# A helical minibinder against a C_GCAxxG_C_C family protein

The binder covers a mostly helical surface on a C_GCAxxG_C_C family protein from the Bacteroidota/Chlorobiota group. Here the target's N-terminus lies beside helices from its C-terminal portion, mixing small hydrophobic patches with polar and charged side chains. The binder has 66 residues and meets this surface with two helices.

Target sequence: MEDIINKAIESFRGEMNCSQSVLTAFADSLNLDRETAMAVASGFGAGMGRLQGTCGAVTGAYMVFGIHNSKKYNNNIESKEHTYAMIQEFDRRFREIHQTTECRTLLDCNLRTDEGQEKVQLNHLTEKVCEVCIADAVNIVIDLIGKEEGIQQSIL

Starting binder sequence: QEALSDADAEDEAFLRKLARRLRALRRYFRRNGTSGKKGKNNLRLYRYYLRLYRKFRRRRDHRQQQ

All structures here, like every gain, loss and unchanged result, are computed estimates rather than measurements. Each variant is built on and compared with the reference, meaning the best design so far. Swaps are always in the binder.

## Along helix 2

The first variant is N41Y/L45M. In the starting design, binder N41 rests against target I142, and binder L45 sits among target I5, A135 and N139. The result is a large predicted loss. Y41 now lies against target N139, I140 and D143, while M45 gives up target I5 and meets D136. Binder R21 also loses its salt bridge to target D136, and binder N42 its hydrogen bond to target N139. The longer side chains may disturb a close fit, though their effects cannot be separated.

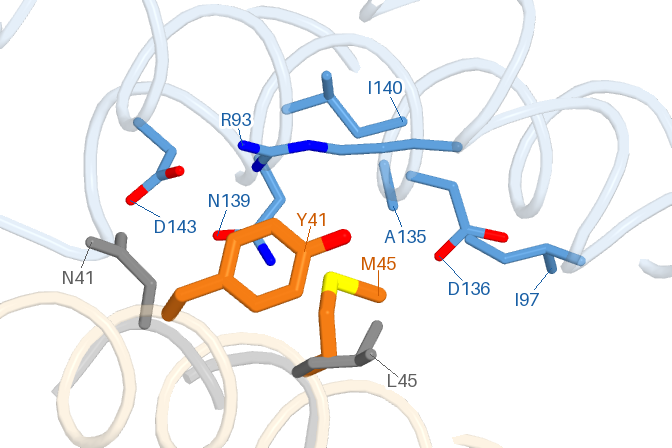
N41Y/L45M, with the old binder laid onto the new pose, shows old side chains in gray, new ones in orange and target residues, including A135, D136, N139 and D143, in blue. Only one of the repeated predictions is pictured each time, with dashes for its possible hydrogen bonds; the text counts only contacts that most of the models share.

In K37N/R44F, the original lysine touches target M1 and forms a salt bridge with E149, while the arginine contacts target D3 and hydrogen-bonds to the M1 backbone. A predicted loss follows. N37 only grazes target M1, F44 settles on target I5 and N6, and binder L45 loses its contact with I5. A short, neutral asparagine cannot replace the salt bridge, which may be part of the cost.

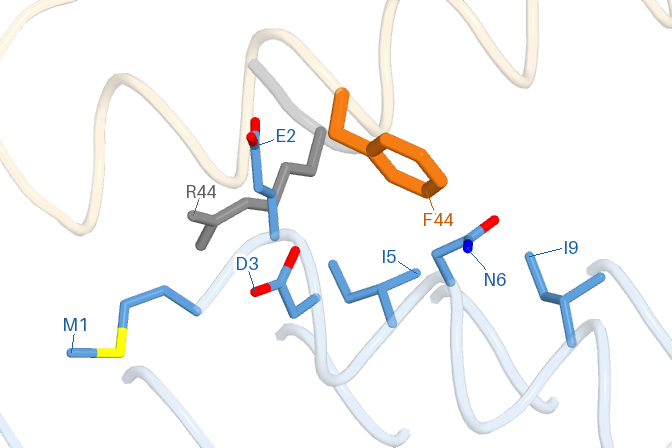
R44F is shown beside target M1, D3, I5 and N6.

A7E/R59D replaces a helix 1 alanine that brushes target N123 and a helix 2 arginine that lies against target H124 and hydrogen-bonds to it. The prediction is essentially unchanged. Neither new acid holds a steady target contact, suggesting that the bond to H124 is dispensable.

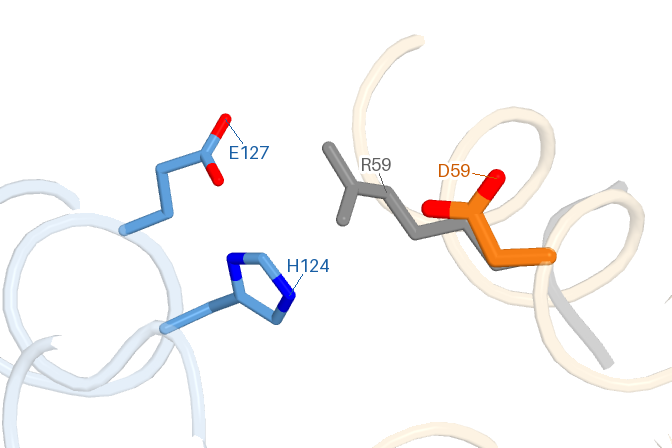
R59D appears with target H124 and E127.

Y48M/R51S removes a tyrosine that covers target I9, E131 and A135 and hydrogen-bonds to E131, along with an arginine that scarcely reaches target N6. No clear gain or loss is predicted. M48 keeps contact with target I9 and E131, and S51 has no steady partner. Despite its many contacts, the tyrosine seems replaceable.

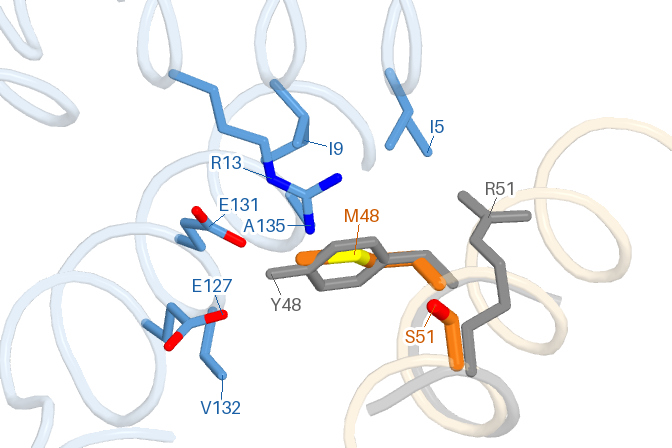
Y48M/R51S is drawn with target I9, R13, E131 and A135.

## Helix 1 and the start of helix 2

E10H/K37R alters both helices: binder E10 hydrogen-bonds to target N123, and binder K37 contacts target M1 and pairs with E149. This variant brings a predicted gain and becomes the reference. H10 rests on target N123 and hydrogen-bonds to K128. R37 keeps the lysine's partners and adds target I142 and G146. Arginine's broad, flat end plausibly adds packing while preserving the charge pair, but either swap could account for the gain.

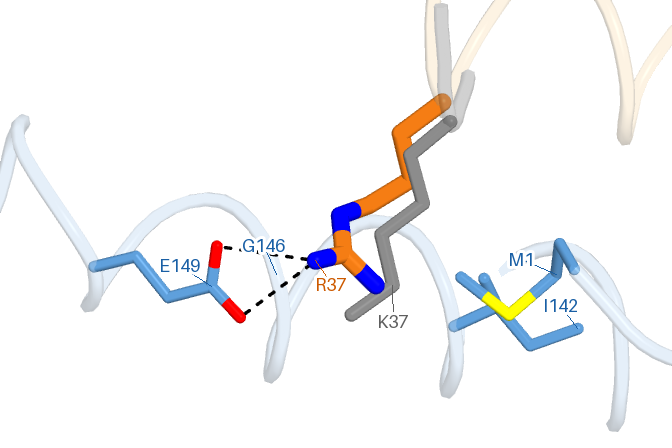
K37R is shown among target M1, I142, G146 and E149.

H10N/F14W changes the new histidine, next to target N123 and K128, and a phenylalanine one turn along helix 1 that lies on target K128 and V132. The predicted effect is neutral. N10 reproduces the histidine's contacts, while W14 stays on target K128, bonds to its backbone and loses V132. Position 14 apparently has room for a larger aromatic ring.

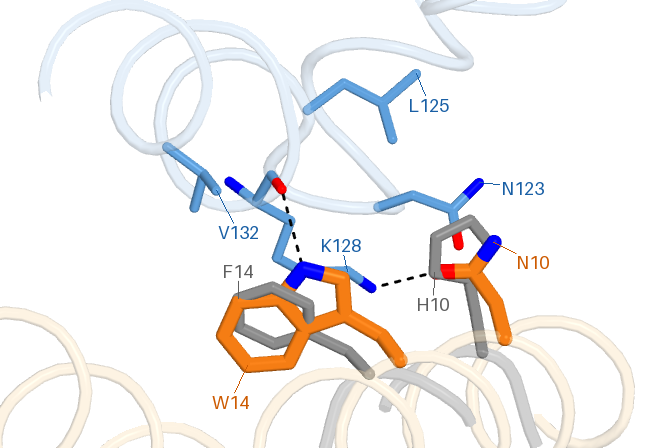
H10N/F14W appears with target N123, L125, K128 and V132.

In the reference, binder N41 hydrogen-bonds to target N139 and touches I142, while binder R44 bonds to the backbone of target M1 and E2. Swapping them in N41M/R44H leaves the prediction about level. M41 spreads over target N139, I142 and D143, and H44 retains the bond to target M1. Packing by a flexible chain may substitute for the hydrogen bond at position 41, perhaps helped by a new salt bridge from binder K38 to target D143.

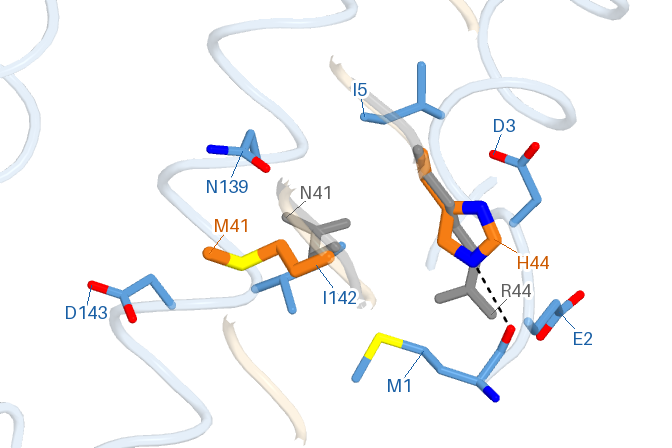
N41M/R44H is drawn with target M1, D3, N139, I142 and D143.

## Around target N123 and D136

H10F/R21K replaces the histidine bonded to target K128 and a helix 1 arginine that both pairs with target D136 and hydrogen-bonds to the I97 backbone. Together the swaps give a predicted loss. F10 still touches target N123 and K21 keeps the salt bridge, but both hydrogen bonds disappear. Lysine probably cannot span the two partners as arginine's branched end does, although position 10 may contribute.

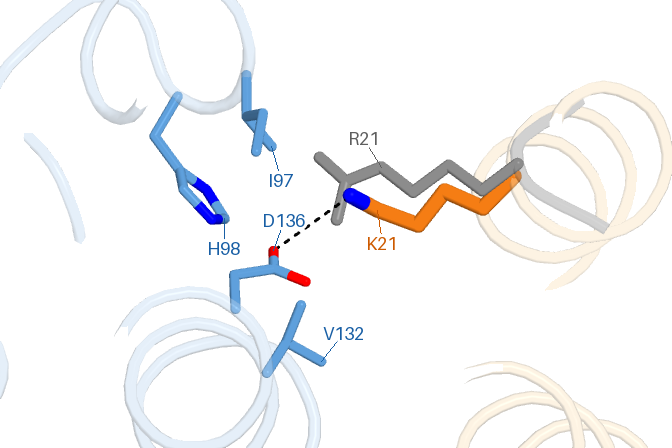
R21K is shown with target I97, H98, V132 and D136.

H10Y/N41S again removes the histidine beside target N123 and K128, this time with the asparagine at target N139 and I142. Neither gain nor loss emerges from the prediction. Y10 leans on target K119 and N123, and S41 preserves the asparagine's contacts. The bond to target K128 goes without evident cost here, which points toward R21K as the likelier cause of the preceding loss.

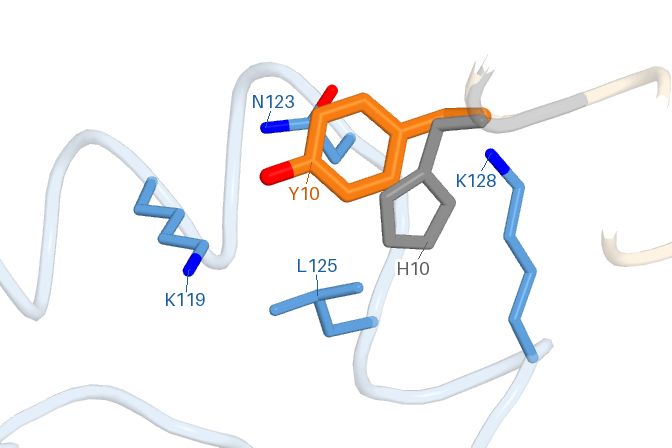
H10Y appears beside target K119, N123, L125 and K128.

K38Y/Y49R acts on helix 2, where the lysine touches target D143 near the similarly charged K147, and the tyrosine hydrogen-bonds to target D136. The outcome is a predicted loss. Y38 contacts target D143 and Q152. R49 forms a salt bridge with target D136, but binder R21 loses its own, and binder R37 slips off target I142. The arginines at 21 and 49 may compete for the same acid, so the new charge pair merely displaces an existing one.

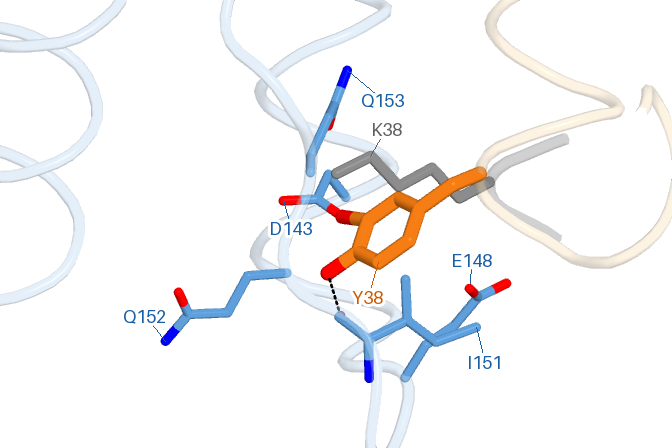
K38Y is drawn with target D143, E148, I151 and Q152.

R21M/Y49N exchanges both binder partners of target D136, including the arginine that also reaches the target I97 backbone. The predicted loss is large. M21 makes nonpolar contact with target I97 and I155, while N49 has no lasting partner. A new hydrogen bond from binder K17 to target H98 does not compensate. Leaving target D136 without these polar partners is a likely cause, since covering a carboxylate without bonding to it is generally costly.

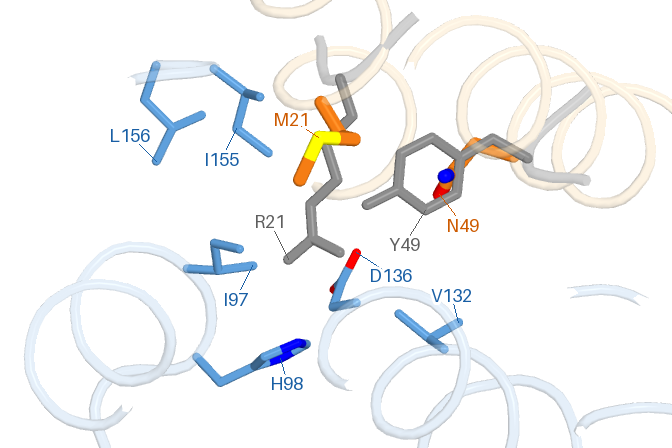
R21M/Y49N is shown with target I97, H98, D136 and I155.

## The target's N-terminal helix and the nearby hydrophobic patch

A7E/R44S replaces the alanine at the edge of target N123 and the arginine that lies over target M1 and D3, bonded to the backbone of M1 and E2. A predicted gain makes this the reference, with E10H/K37R carried along. E7 only skims target L122 and N123, and S44 hardly reaches target I5, so the new contacts do not explain the gain. Binder K38 is no longer close to target K147, but binder R59 now approaches target K128, trading one like-charge pairing for another. The neutral A7E/R59D result hints at R44S without isolating it.

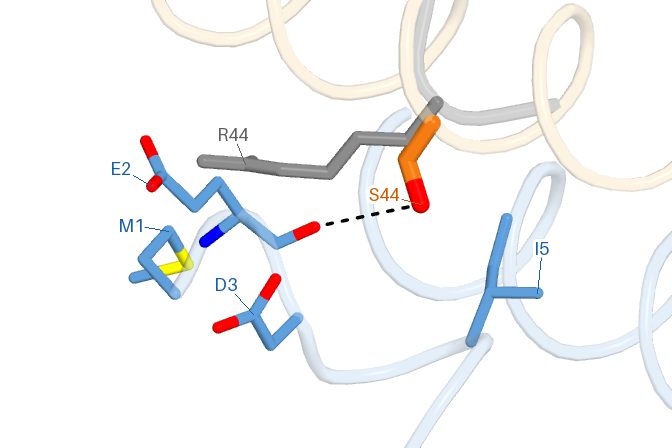
R44S appears with target M1, E2, D3 and I5.

F14V/L45A shrinks the phenylalanine on target K128 and V132 and the leucine among target I5, A135 and N139. This produces a large predicted loss. The binder can no longer be placed reliably on the target, so no new contacts can be assigned. Trimming hydrophobic side chains on both helices plausibly removes the packing that seats them, though each swap's share is unknown.

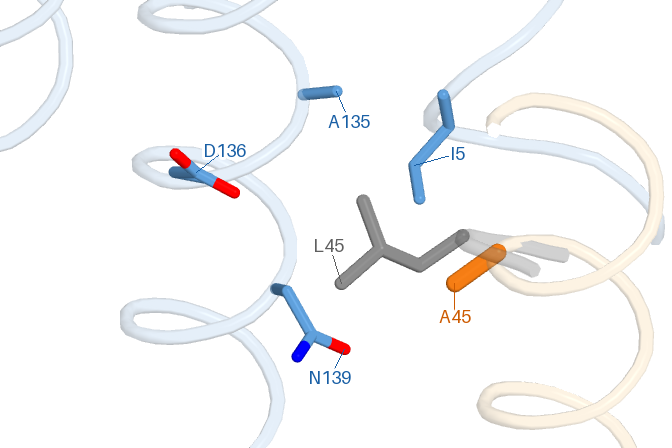
L45A is drawn with target I5, A135, D136 and N139.

Y28W/R51E changes a helix 1 tyrosine with no steady target contact and an arginine close to the positive charge of target R13. The prediction stays about where it was. W28 also finds no partner, while E51 forms a salt bridge with target R13. Turning repulsion into attraction may count for little if the pair is exposed to water.

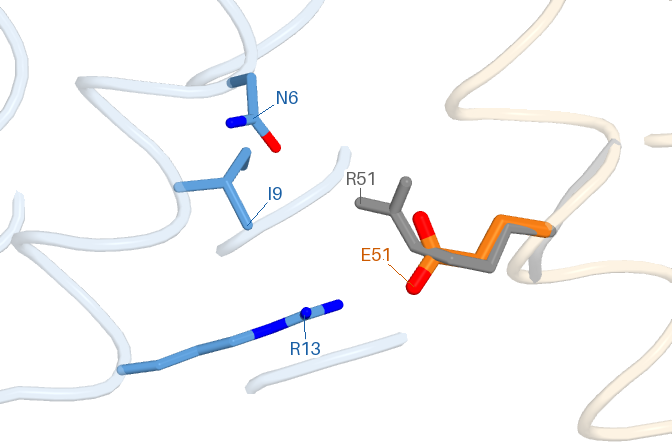
R51E is shown beside target N6, I9 and R13.

In A3E/Y48G, the helix 1 alanine has no steady partner, whereas the tyrosine covers target I5, I9, E131 and A135 and hydrogen-bonds to E131. The variant is predicted to be roughly even with the reference. Neither E3 nor G48 holds a target contact, but binder S44 now rests on target I5 and binder Y49 on target D136. These neighbours may compensate, and, as with Y48M, the ring appears unnecessary.

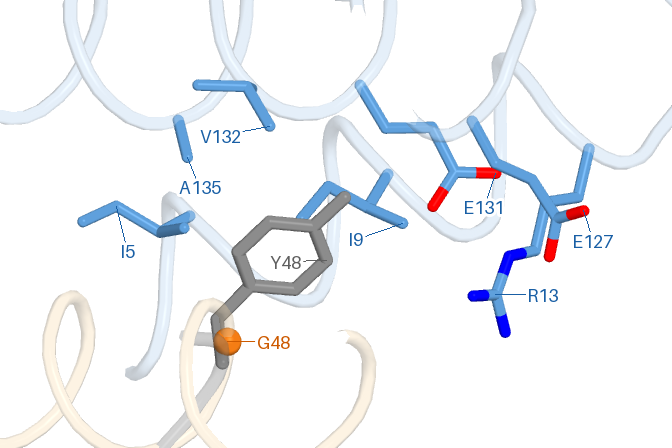
Y48G appears with target I5, I9, E131 and A135.

## The target surface from E127 to I142

N41V/K55Y replaces the asparagine that hydrogen-bonds to target N139 and touches I142, plus a helix 2 lysine that forms a salt bridge with target E127. The pair registers a predicted loss. V41 retains only target I142, and Y55 makes no steady contact. The tolerated methionine and serine at 41 both keep contact with target N139, so losing it may matter, as may losing the salt bridge.

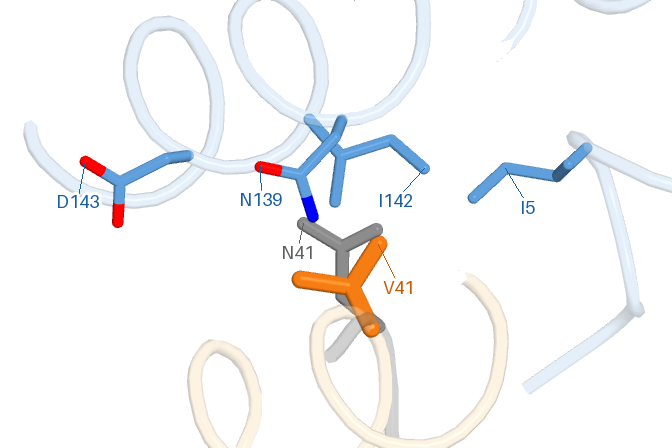
N41V is drawn with target I5, N139, I142 and D143.

F14L/R21F alters the helix 1 ring on target K128 and V132 and the arginine linking target I97 and D136. A large predicted loss results. The binder adopts a different pose, in which neither L14 nor F21 steadily touches the target. Helix 1 probably depends on one or both original residues for its placement.

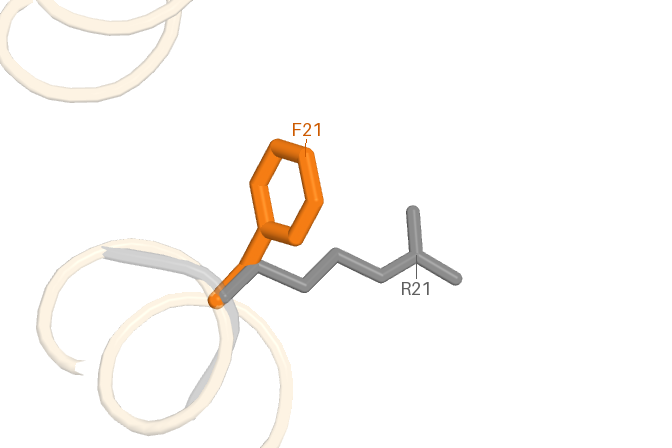
R21F is shown with the old binder laid onto the new pose and no target residue close enough to draw.

## The whole interface

The best design carries A7E/E10H/K37R/R44S and represents a large predicted gain over the start, with a confidently modelled interface.

Final binder sequence: QEALSDEDAHDEAFLRKLARRLRALRRYFRRNGTSGRKGKNNLSLYRYYLRLYRKFRRRRDHRQQQ

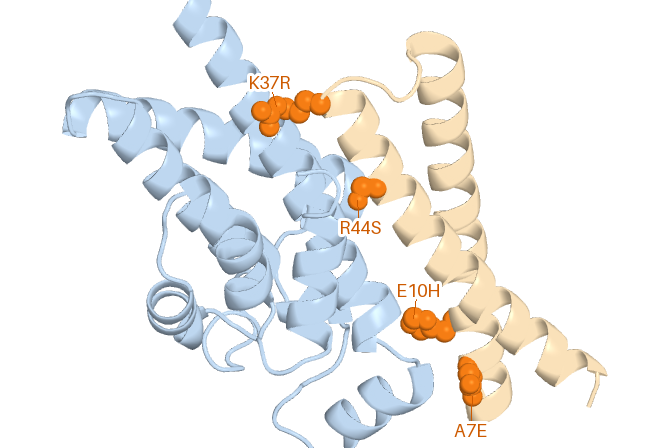
The final complex shows the target in pale blue and the binder in pale orange, with side chains that differ from the start as orange spheres.

The predictions favor a binder that combines hydrophobic packing with well-placed polar partners, although paired swaps make each assignment an inference. On helix 1, they favor an aromatic residue at 14, against target K128 and V132, and arginine at 21, linking target D136 to the I97 backbone. On helix 2, they favor leucine at 45 among target I5, A135 and N139, tyrosine at 49 as a neutral donor to target D136, and arginine at 37 reaching target E149. Binder position 41 accepts asparagine, serine or methionine, each touching target N139 and I142, and lysine at 55 may be worth keeping opposite target E127.

Binder positions 10, 48, 51 and 59 tolerate varied chemistry, and a small serine suffices at 44. The predictions disfavor variants that shrink the hydrophobic residues at 14 and 45, put tyrosine at 41 together with methionine at 45, or remove the positive charge at 37. They also disfavor stripping target D136 of its polar partners or crowding it with a second arginine.